# Mutating a minibinder against a DUF86 protein

The target is a DUF86 domain-containing protein from Alphaproteobacteria.

Target sequence: MTPLLSDPNDAAFVFEMHRSLEDIAALVADRVPQAFLSDRAKPHALATHFLTLGEAANRISRETWALYPQIEWQRIANLRHLIAHEYRKIDHAELWKIATTDAPGLARALPKPPPPADIL

Starting binder sequence: VSASSAASDAIRRFYISIVMAALAPRIDNDDEDDDEEIDAFLKKFDEDDQEEVRRKIRARRAARQ

Here is the predicted structure of the unmutated complex.
């Protein structure tokens, strides 16, 4: 845990993962699936945020992955490939359910980046 | 310890849910050609994930009958 937070490149990508999860939460914050599904942009934005989450995880060093073996890094990183290849087939209603029921748990499971040094 | 196990479970559950969302149209069609695509797709996954997805496919199809 501590080694992840000490590498600034890896910490930046963990921060980007948290930012992606915050953007996901914002897209579904009203918890109204009909409004989400009728929007022409939101389902695509949601898929992109999950893809960006996977890209950030993929860019974290494999040395850091090995230090936190309880985190399923490869599965998270695979989201980029999975979503890019299945983009037109992904069920947007199911994606909405995942964003509302599962994504918050993922945010809690990830390590937190260190606070910015200039704030202290 | 148990927080680490809960984190692993949450990540795996999230991942499996995305896989199911990607496969849903093929699962719901119950088409032999789509079943071959599902099979080829799942071979890319580790054995435990394949088993879990196949179990969820069977449950989803049973619920629709």
């Amino acid at each position: 845990m501590t080694p992840l937070l000490s590498d600034p490149n890896d910490a930046a990508f963990v921060f980007e993962m948290h930012r992606s999860l915050e953007d996901i939460a914002a897209l579904v914050a009203d918890r109204v699936p009909q409004a989400f599904l009728s929007d022409r942009a939101k389902p695509h934005a949601l898929a992109t945020h999950f893809l960006t989450l996977g890209e950030a995880a993929n860019r974290i060093s494999r040395e850091t992955w090995a230090l936190y073996p309880q985190i399923e890094w490869q599965r998270i990183a695979n989201l980029r490939h999975l979503i890019a290849h299945e983009y037109r087939k992904i069920d947007h209603a199911e994606l909405w359910k995942i964003a509302t029921t599962d994504a918050p748990g993922l945010a809690r499971a990830l390590p937190k980046p260190p606070p910015p040094a200039d704030i202290l | 310890v148990s927080a680490s196990s809960a984190a692993s479970d949450a990540i795996r559950r999230f991942y499996i849910s995305i896989v199911m969302a990607a496969l849903a149209p093929r699962i719901d069609n119950d088409d032999e050609d789509d079943d071959e695509e599902i099979d080829a797709f799942l071979k890319k996954f580790d054995e435990d994930d394949q088993e879990e997805v196949r179990r969820k496919i069977r449950a989803r199809r049973a619920a629709r009958q």

All structures and binding outcomes here are computed predictions, not laboratory measurements.

## 1. What does Tyr15Trp/Asp49Tyr do?

In the starting binder, Tyr15 on helix 1 rests against the target's Arg75, and Asp49 on helix 3 forms a salt bridge with that same arginine. The mutant ranks lower, so the starting design remains the running best.

The model cannot place this mutant reliably, leaving no contacts to inspect. Removing a negative charge while adding bulk near target Arg75 may be the problem, but neither mutation is tested alone.

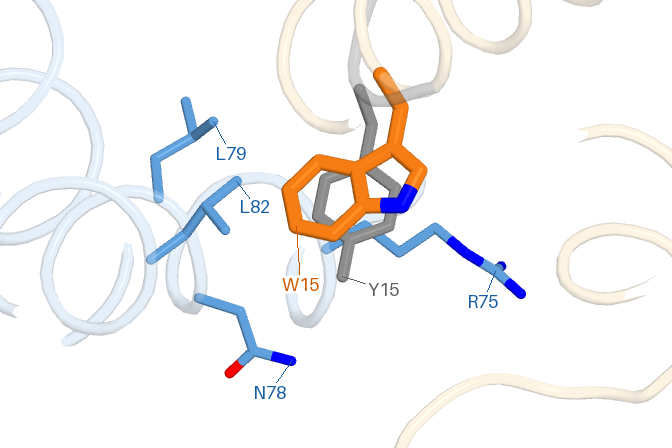
Tyr15Trp beside target Arg75, Asn78, Leu79 and Leu82, with the old side chain in gray, the new one in orange and target residues in blue. Each close-up shows one of several predicted models, with close polar atoms joined by dashes; the text goes by what most predictions agree on, which may be fewer bonds.

## 2. Does Lys44Gln make a difference?

Lys44, on the binder's helix 2, has no stable contact with the target. Glutamine is predicted to be tolerated, ranking about level, and is not kept.

Gln44 finds no steady partner either, which probably explains the result. Elsewhere, binder Ala21 loses touch with target Glu94.

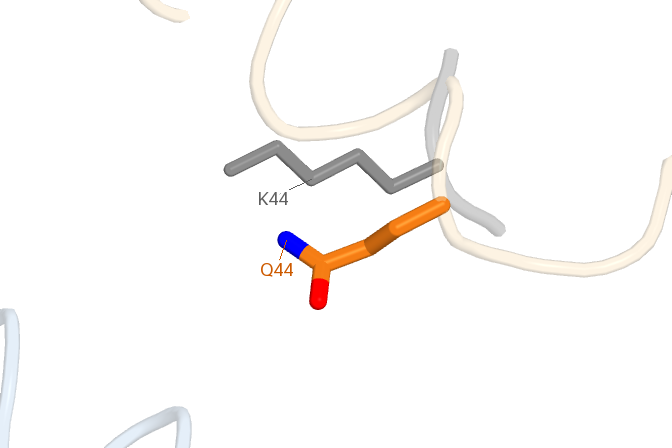
Lys44Gln, with no target residue near enough to draw.

## 3. How does Ser2Pro/Ala22Leu fare?

Binder Ser2 lies in a loop with no lasting target contact, while Ala22 on helix 1 touches target Glu86. The pair comes out ahead in the prediction and becomes the running best.

Pro2 stays unengaged, but Leu22 reaches target Leu82 and Ile90 as well as Glu86. Target Leu82 also gains contact with binder Tyr15 and Phe45 and loses it with Ile18. Leucine probably fills a hydrophobic space that alanine is too short for, although a contribution from Pro2 cannot be excluded.

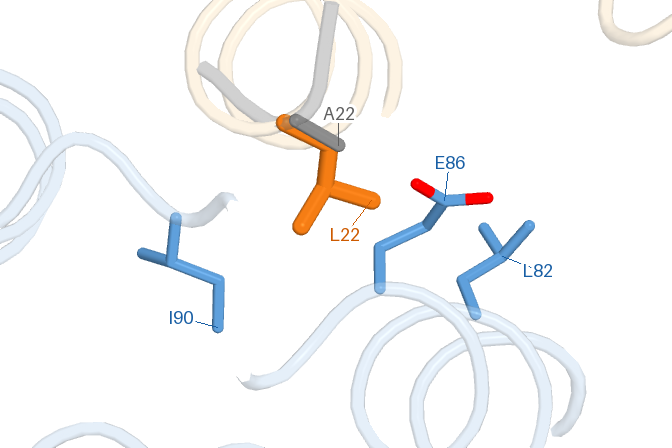
Ala22Leu with target Leu82, Glu86 and Ile90.

## 4. What happens with Leu22Trp?

The binder's new Leu22, nestled against target Leu82, Glu86 and Ile90, becomes tryptophan. By the model, this mutant is less likely to bind, and leucine stays.

No trustworthy bound structure emerges. Taken together, alanine, leucine and tryptophan suggest a space that accepts a medium aliphatic side chain but not a broad, rigid double ring.

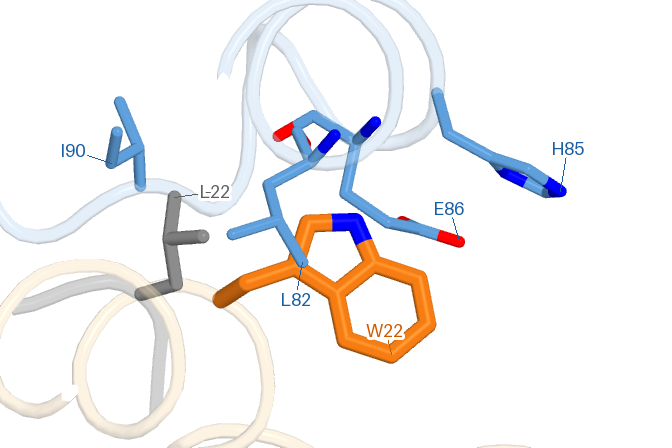
Leu22Trp with target Leu82, His85, Glu86 and Ile90.

## 5. What does Pro25Lys change?

Pro25, late in the binder's helix 1, only grazes target Lys89 and Asp91. With lysine, the modelled interaction gets much stronger, making this the running best.

Lys25 settles against target Asp91. Its positive charge should suit that acidic neighbour, although no salt bridge is seen. Replacing proline, which lacks a backbone amide hydrogen, may also steady the helix.

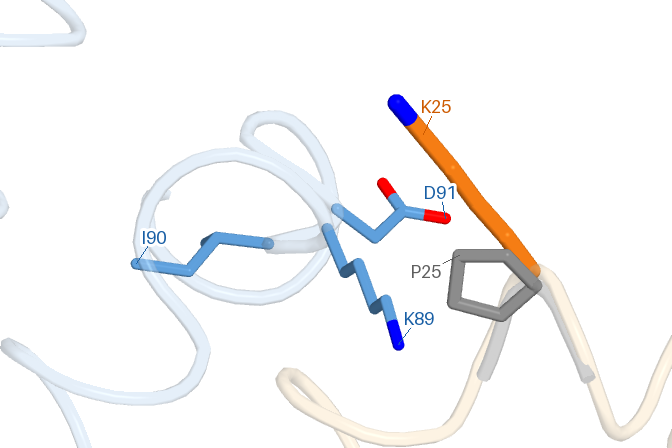
Pro25Lys with target Lys89, Ile90 and Asp91.

## 6. Where does Phe41Thr rank?

Phe41 extends from the binder's helix 2 to lie against target Leu82 and Glu86. The threonine mutant ranks far lower and is dropped.

Thr41 just brushes target Glu86 and no longer reaches Leu82. A short, polar side chain probably cannot cover the hydrophobic surface that the phenyl ring shields from water.

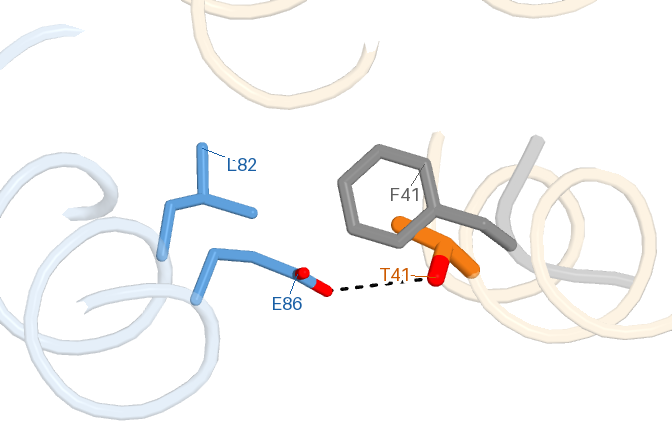
Phe41Thr with target Leu82 and Glu86.

## 7. What comes of Ser8Trp/Ser17Ile?

Both serines sit on the binder's helix 1. Ser8 hydrogen-bonds to target Glu72 and, backbone to backbone, to Gln70. Ser17 touches target Ile98 and hydrogen-bonds to Asp102. Replacing both is predicted to be severely damaging, so the serines stay.

The mutant's placement on the target is uncertain. Both mutations trade a small hydroxyl-bearing side chain for hydrophobic bulk beside an acidic residue, so lost hydrogen bonds or crowding at either site could be responsible.

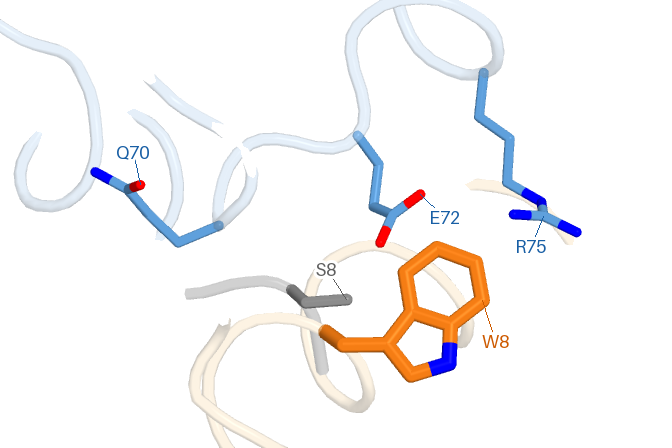
Ser8Trp with target Gln70, Glu72 and Arg75.

## 8. How does Ala7Ser/Ile18Met compare?

On helix 1, binder Ala7 touches target Ala109, and Ile18 sits among target Phe50, Leu79 and Ile98. The mutant ranks about level with the running best and is not carried forward.

Both new residues keep these contacts, and Met18 also reaches target Leu95. The patch appears to accept another sizeable hydrophobic side chain, but an extra contact need not bring a predicted gain.

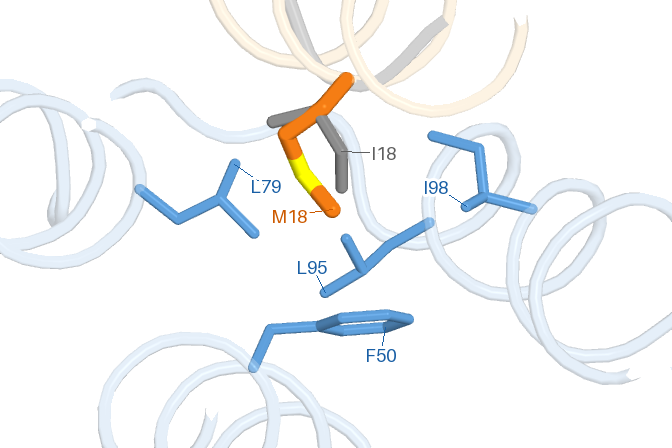
Ile18Met with target Phe50, Leu79, Leu95 and Ile98.

## 9. What does Lys44Gln do in the current binder?

The running best now carries Ser2Pro/Ala22Leu/Pro25Lys, and its Lys44 still has no steady target partner. This time, changing it to glutamine is predicted to be advantageous, and the mutant takes over as the running best.

Gln44 forms a hydrogen bond with target His81 that was absent in the earlier attempt. Perhaps the intervening mutations shift the binder enough to bring the amide within reach. A mutation's effect can depend on the sequence around it.

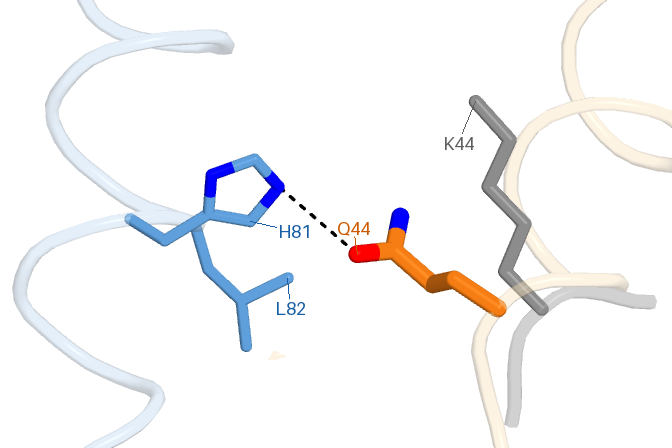
Lys44Gln with target His81 and Leu82.

## 10. What is the effect of Phe41Tyr?

This mutation adds a hydroxyl to binder Phe41, the ring that meets target Leu82 and Glu86. It comes out behind in the prediction, and phenylalanine is retained.

Tyr41 keeps target Glu86 but loses Leu82. Binder Gln44 also loses its hydrogen bond to target His81, and binder Arg26 stops leaning on target Lys89. Threonine and tyrosine both give up Leu82, suggesting that this position needs a side chain that is both large and nonpolar.

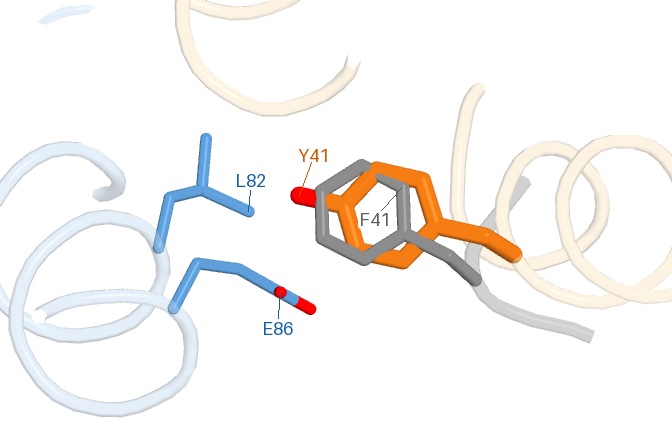
Phe41Tyr with target Leu82 and Glu86.

## 11. Does Ala3Gly matter?

Ala3 lies in the binder's opening loop and has no persistent target contact. Glycine leaves the modelled interaction essentially unchanged, and the running best stands.

Gly3 does not engage the target either, so any added flexibility probably has little bearing on the interface.

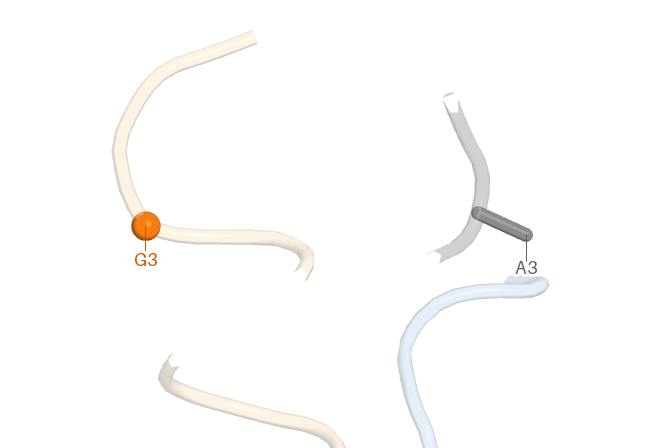
Ala3Gly, with the old binder overlaid on the new pose and no target residue close enough to show.

## 12. How does the model judge Ile18Val/Val19Trp?

In the binder's helix 1, Ile18 contacts target Phe50, Leu79 and Ile98, while Val19 only skims target Leu82. The double mutant is judged much less likely to bind and is set aside.

Val18 loses target Phe50, while Trp19 presses against target Leu82. Binder Phe14 gains target Leu53 and Ala103, but Ser8 loses its backbone bond to target Gln70, and Arg12 and Lys25 stop packing against target Arg75 and Asp91, respectively. Such widespread changes suggest that the helix sits differently, because of the smaller valine, the larger tryptophan or both.

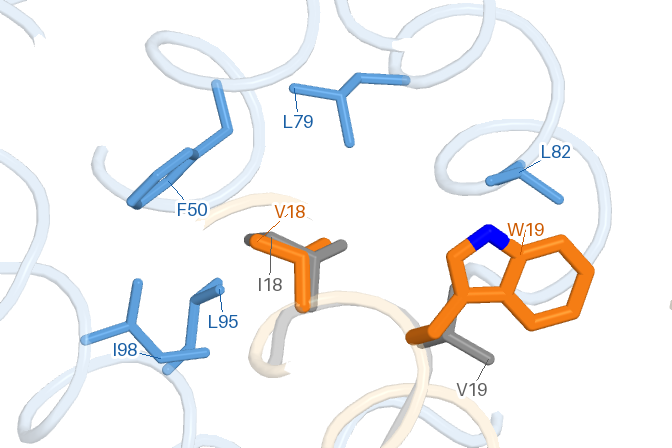
Ile18Val/Val19Trp with target Phe50, Leu79, Leu82, Leu95 and Ile98.

## 13. What follows from Arg12Gln/Ala24Lys?

Binder Arg12 lies against target Arg75 despite their shared positive charge, and Ala24, further along helix 1, touches target Asp91. The modelled interaction gets far weaker, and neither mutation is kept.

Gln12 hardly reaches target Arg75, while Lys24 contacts target Asp91 and Glu94. Binder Ser8 loses its backbone bond to target Gln70, Ile18 leaves target Phe50, and Lys25 leaves target Asp91. Both mutations look favorable by charge alone, but the disturbed fit may outweigh that. Their separate effects are unknown.

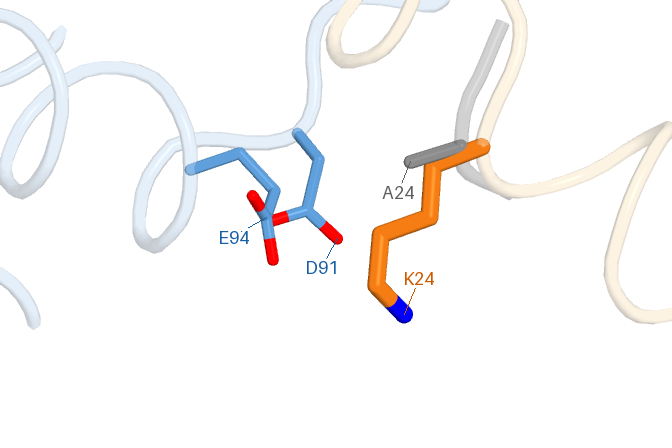
Ala24Lys with target Asp91 and Glu94.

## 14. Where does Ser17Tyr/Asp49Asn land?

Binder Ser17 on helix 1 touches target Ile98 and hydrogen-bonds to Asp102, while Asp49 on helix 3 pairs with target Arg75. The mutant comes out far behind in the prediction and is discarded.

The model offers no dependable arrangement of the complex. Tyrosine may be too large for the serine's place, and neutral asparagine cannot form a salt bridge. Each position has now featured in two lower-ranking mutants, though always alongside another mutation.

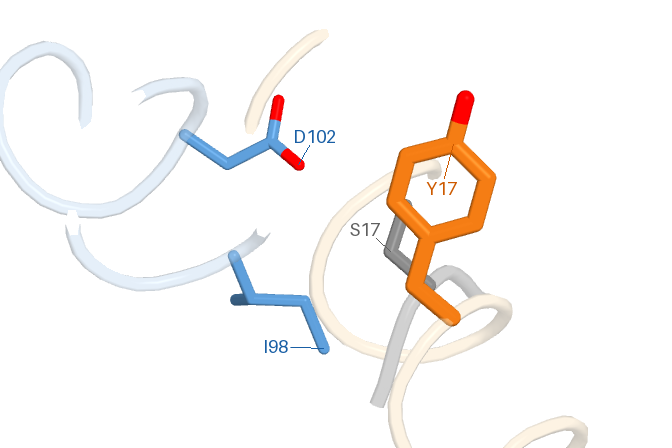
Ser17Tyr with target Ile98 and Asp102.

## 15. How does Arg26Tyr affect the prediction?

Arg26, on the binder's helix 1, forms a salt bridge with target Glu86 and lies alongside the similarly positive target Lys89. Tyrosine is predicted to be highly damaging, so arginine remains.

Tyr26 touches and hydrogen-bonds to target Lys89, but the Glu86 bridge is gone, as is the one between binder Glu37 and target Lys89. Binder Lys25 also parts from target Asp91, and Gln44 loses its bond to target His81. The new hydrogen bond probably cannot make up for this broken polar network.

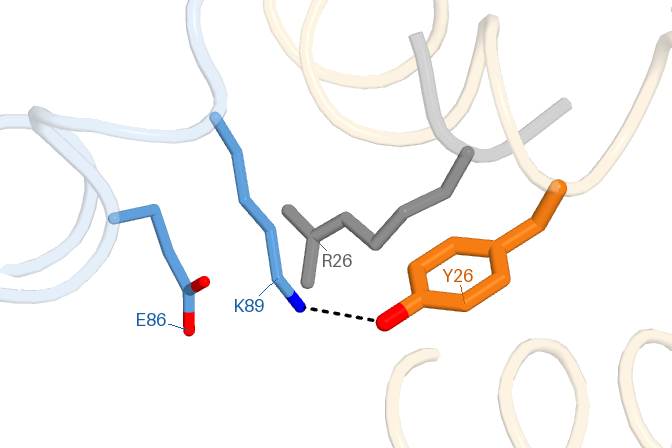
Arg26Tyr with target Glu86 and Lys89.

## 16. What does Arg60Tyr bring?

Arg60 reaches from the binder's helix 3 to form a salt bridge with target Glu94. The tyrosine mutant ranks lower, leaving the running best in place.

Tyr60 finds no stable partner, and binder Lys25 loses contact with target Asp91. The missing charge pair is the likeliest explanation.

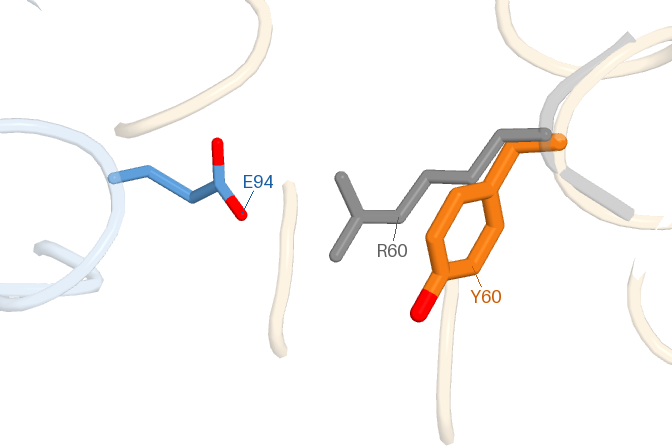
Arg60Tyr with target Glu94.

## The overall best design

The best design is the mutant from section 9, which carries Ser2Pro/Ala22Leu/Pro25Lys/Lys44Gln. It ranks far higher than the starting binder, and its interface is predicted with confidence.

Final binder sequence: VPASSAASDAIRRFYISIVMALLAKRIDNDDEDDDEEIDAFLKQFDEDDQEEVRRKIRARRAARQ

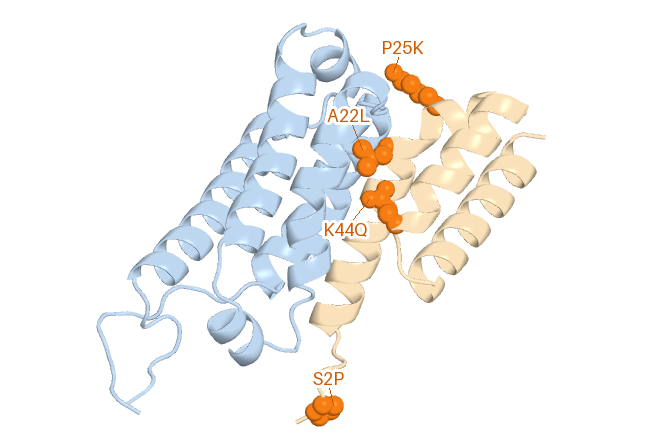
The whole final complex, with the target in pale blue, the binder in pale orange and side chains that differ from the start as orange spheres.

## What this target wants from a binder

The predictions favor a helix that lays hydrophobic side chains along the target's nonpolar surface. Binder Ile11 meets target Ile71, Ile76, Leu106 and Ala109, while Phe14 and Ile18 share target Phe50, Leu79 and Ile98. Positions 11 and 14 are never mutated, so their importance is inferred from structure, and position 18 appears to accept methionine too. Around target Leu82, the preferred binder residues are leucine at 22 and phenylalanine at 41.

Around this core, the model favors matched polar partners. On the binder, these are lysine rather than proline at 25, beside target Asp91; arginines at 26 and 60, for target Glu86 and Glu94; and glutamine at 44, when it can reach target His81. The best design also keeps small hydrogen-bonding serines at 8 and 17, Asp46 and Asp49 facing target Arg75, and Glu37 facing target Lys89.

The predictions argue against tryptophan at binder position 22, a small or hydroxyl-bearing residue at 41, and trading either salt-bridging arginine for tyrosine. With less certainty, because the mutations come in pairs, they also discourage bulk at 8 and 17, loss of the charge at 49, and the combinations Ile18Val/Val19Trp and Arg12Gln/Ala24Lys. In the model, a new local contact tends to help only when the rest of the interface stays largely in place.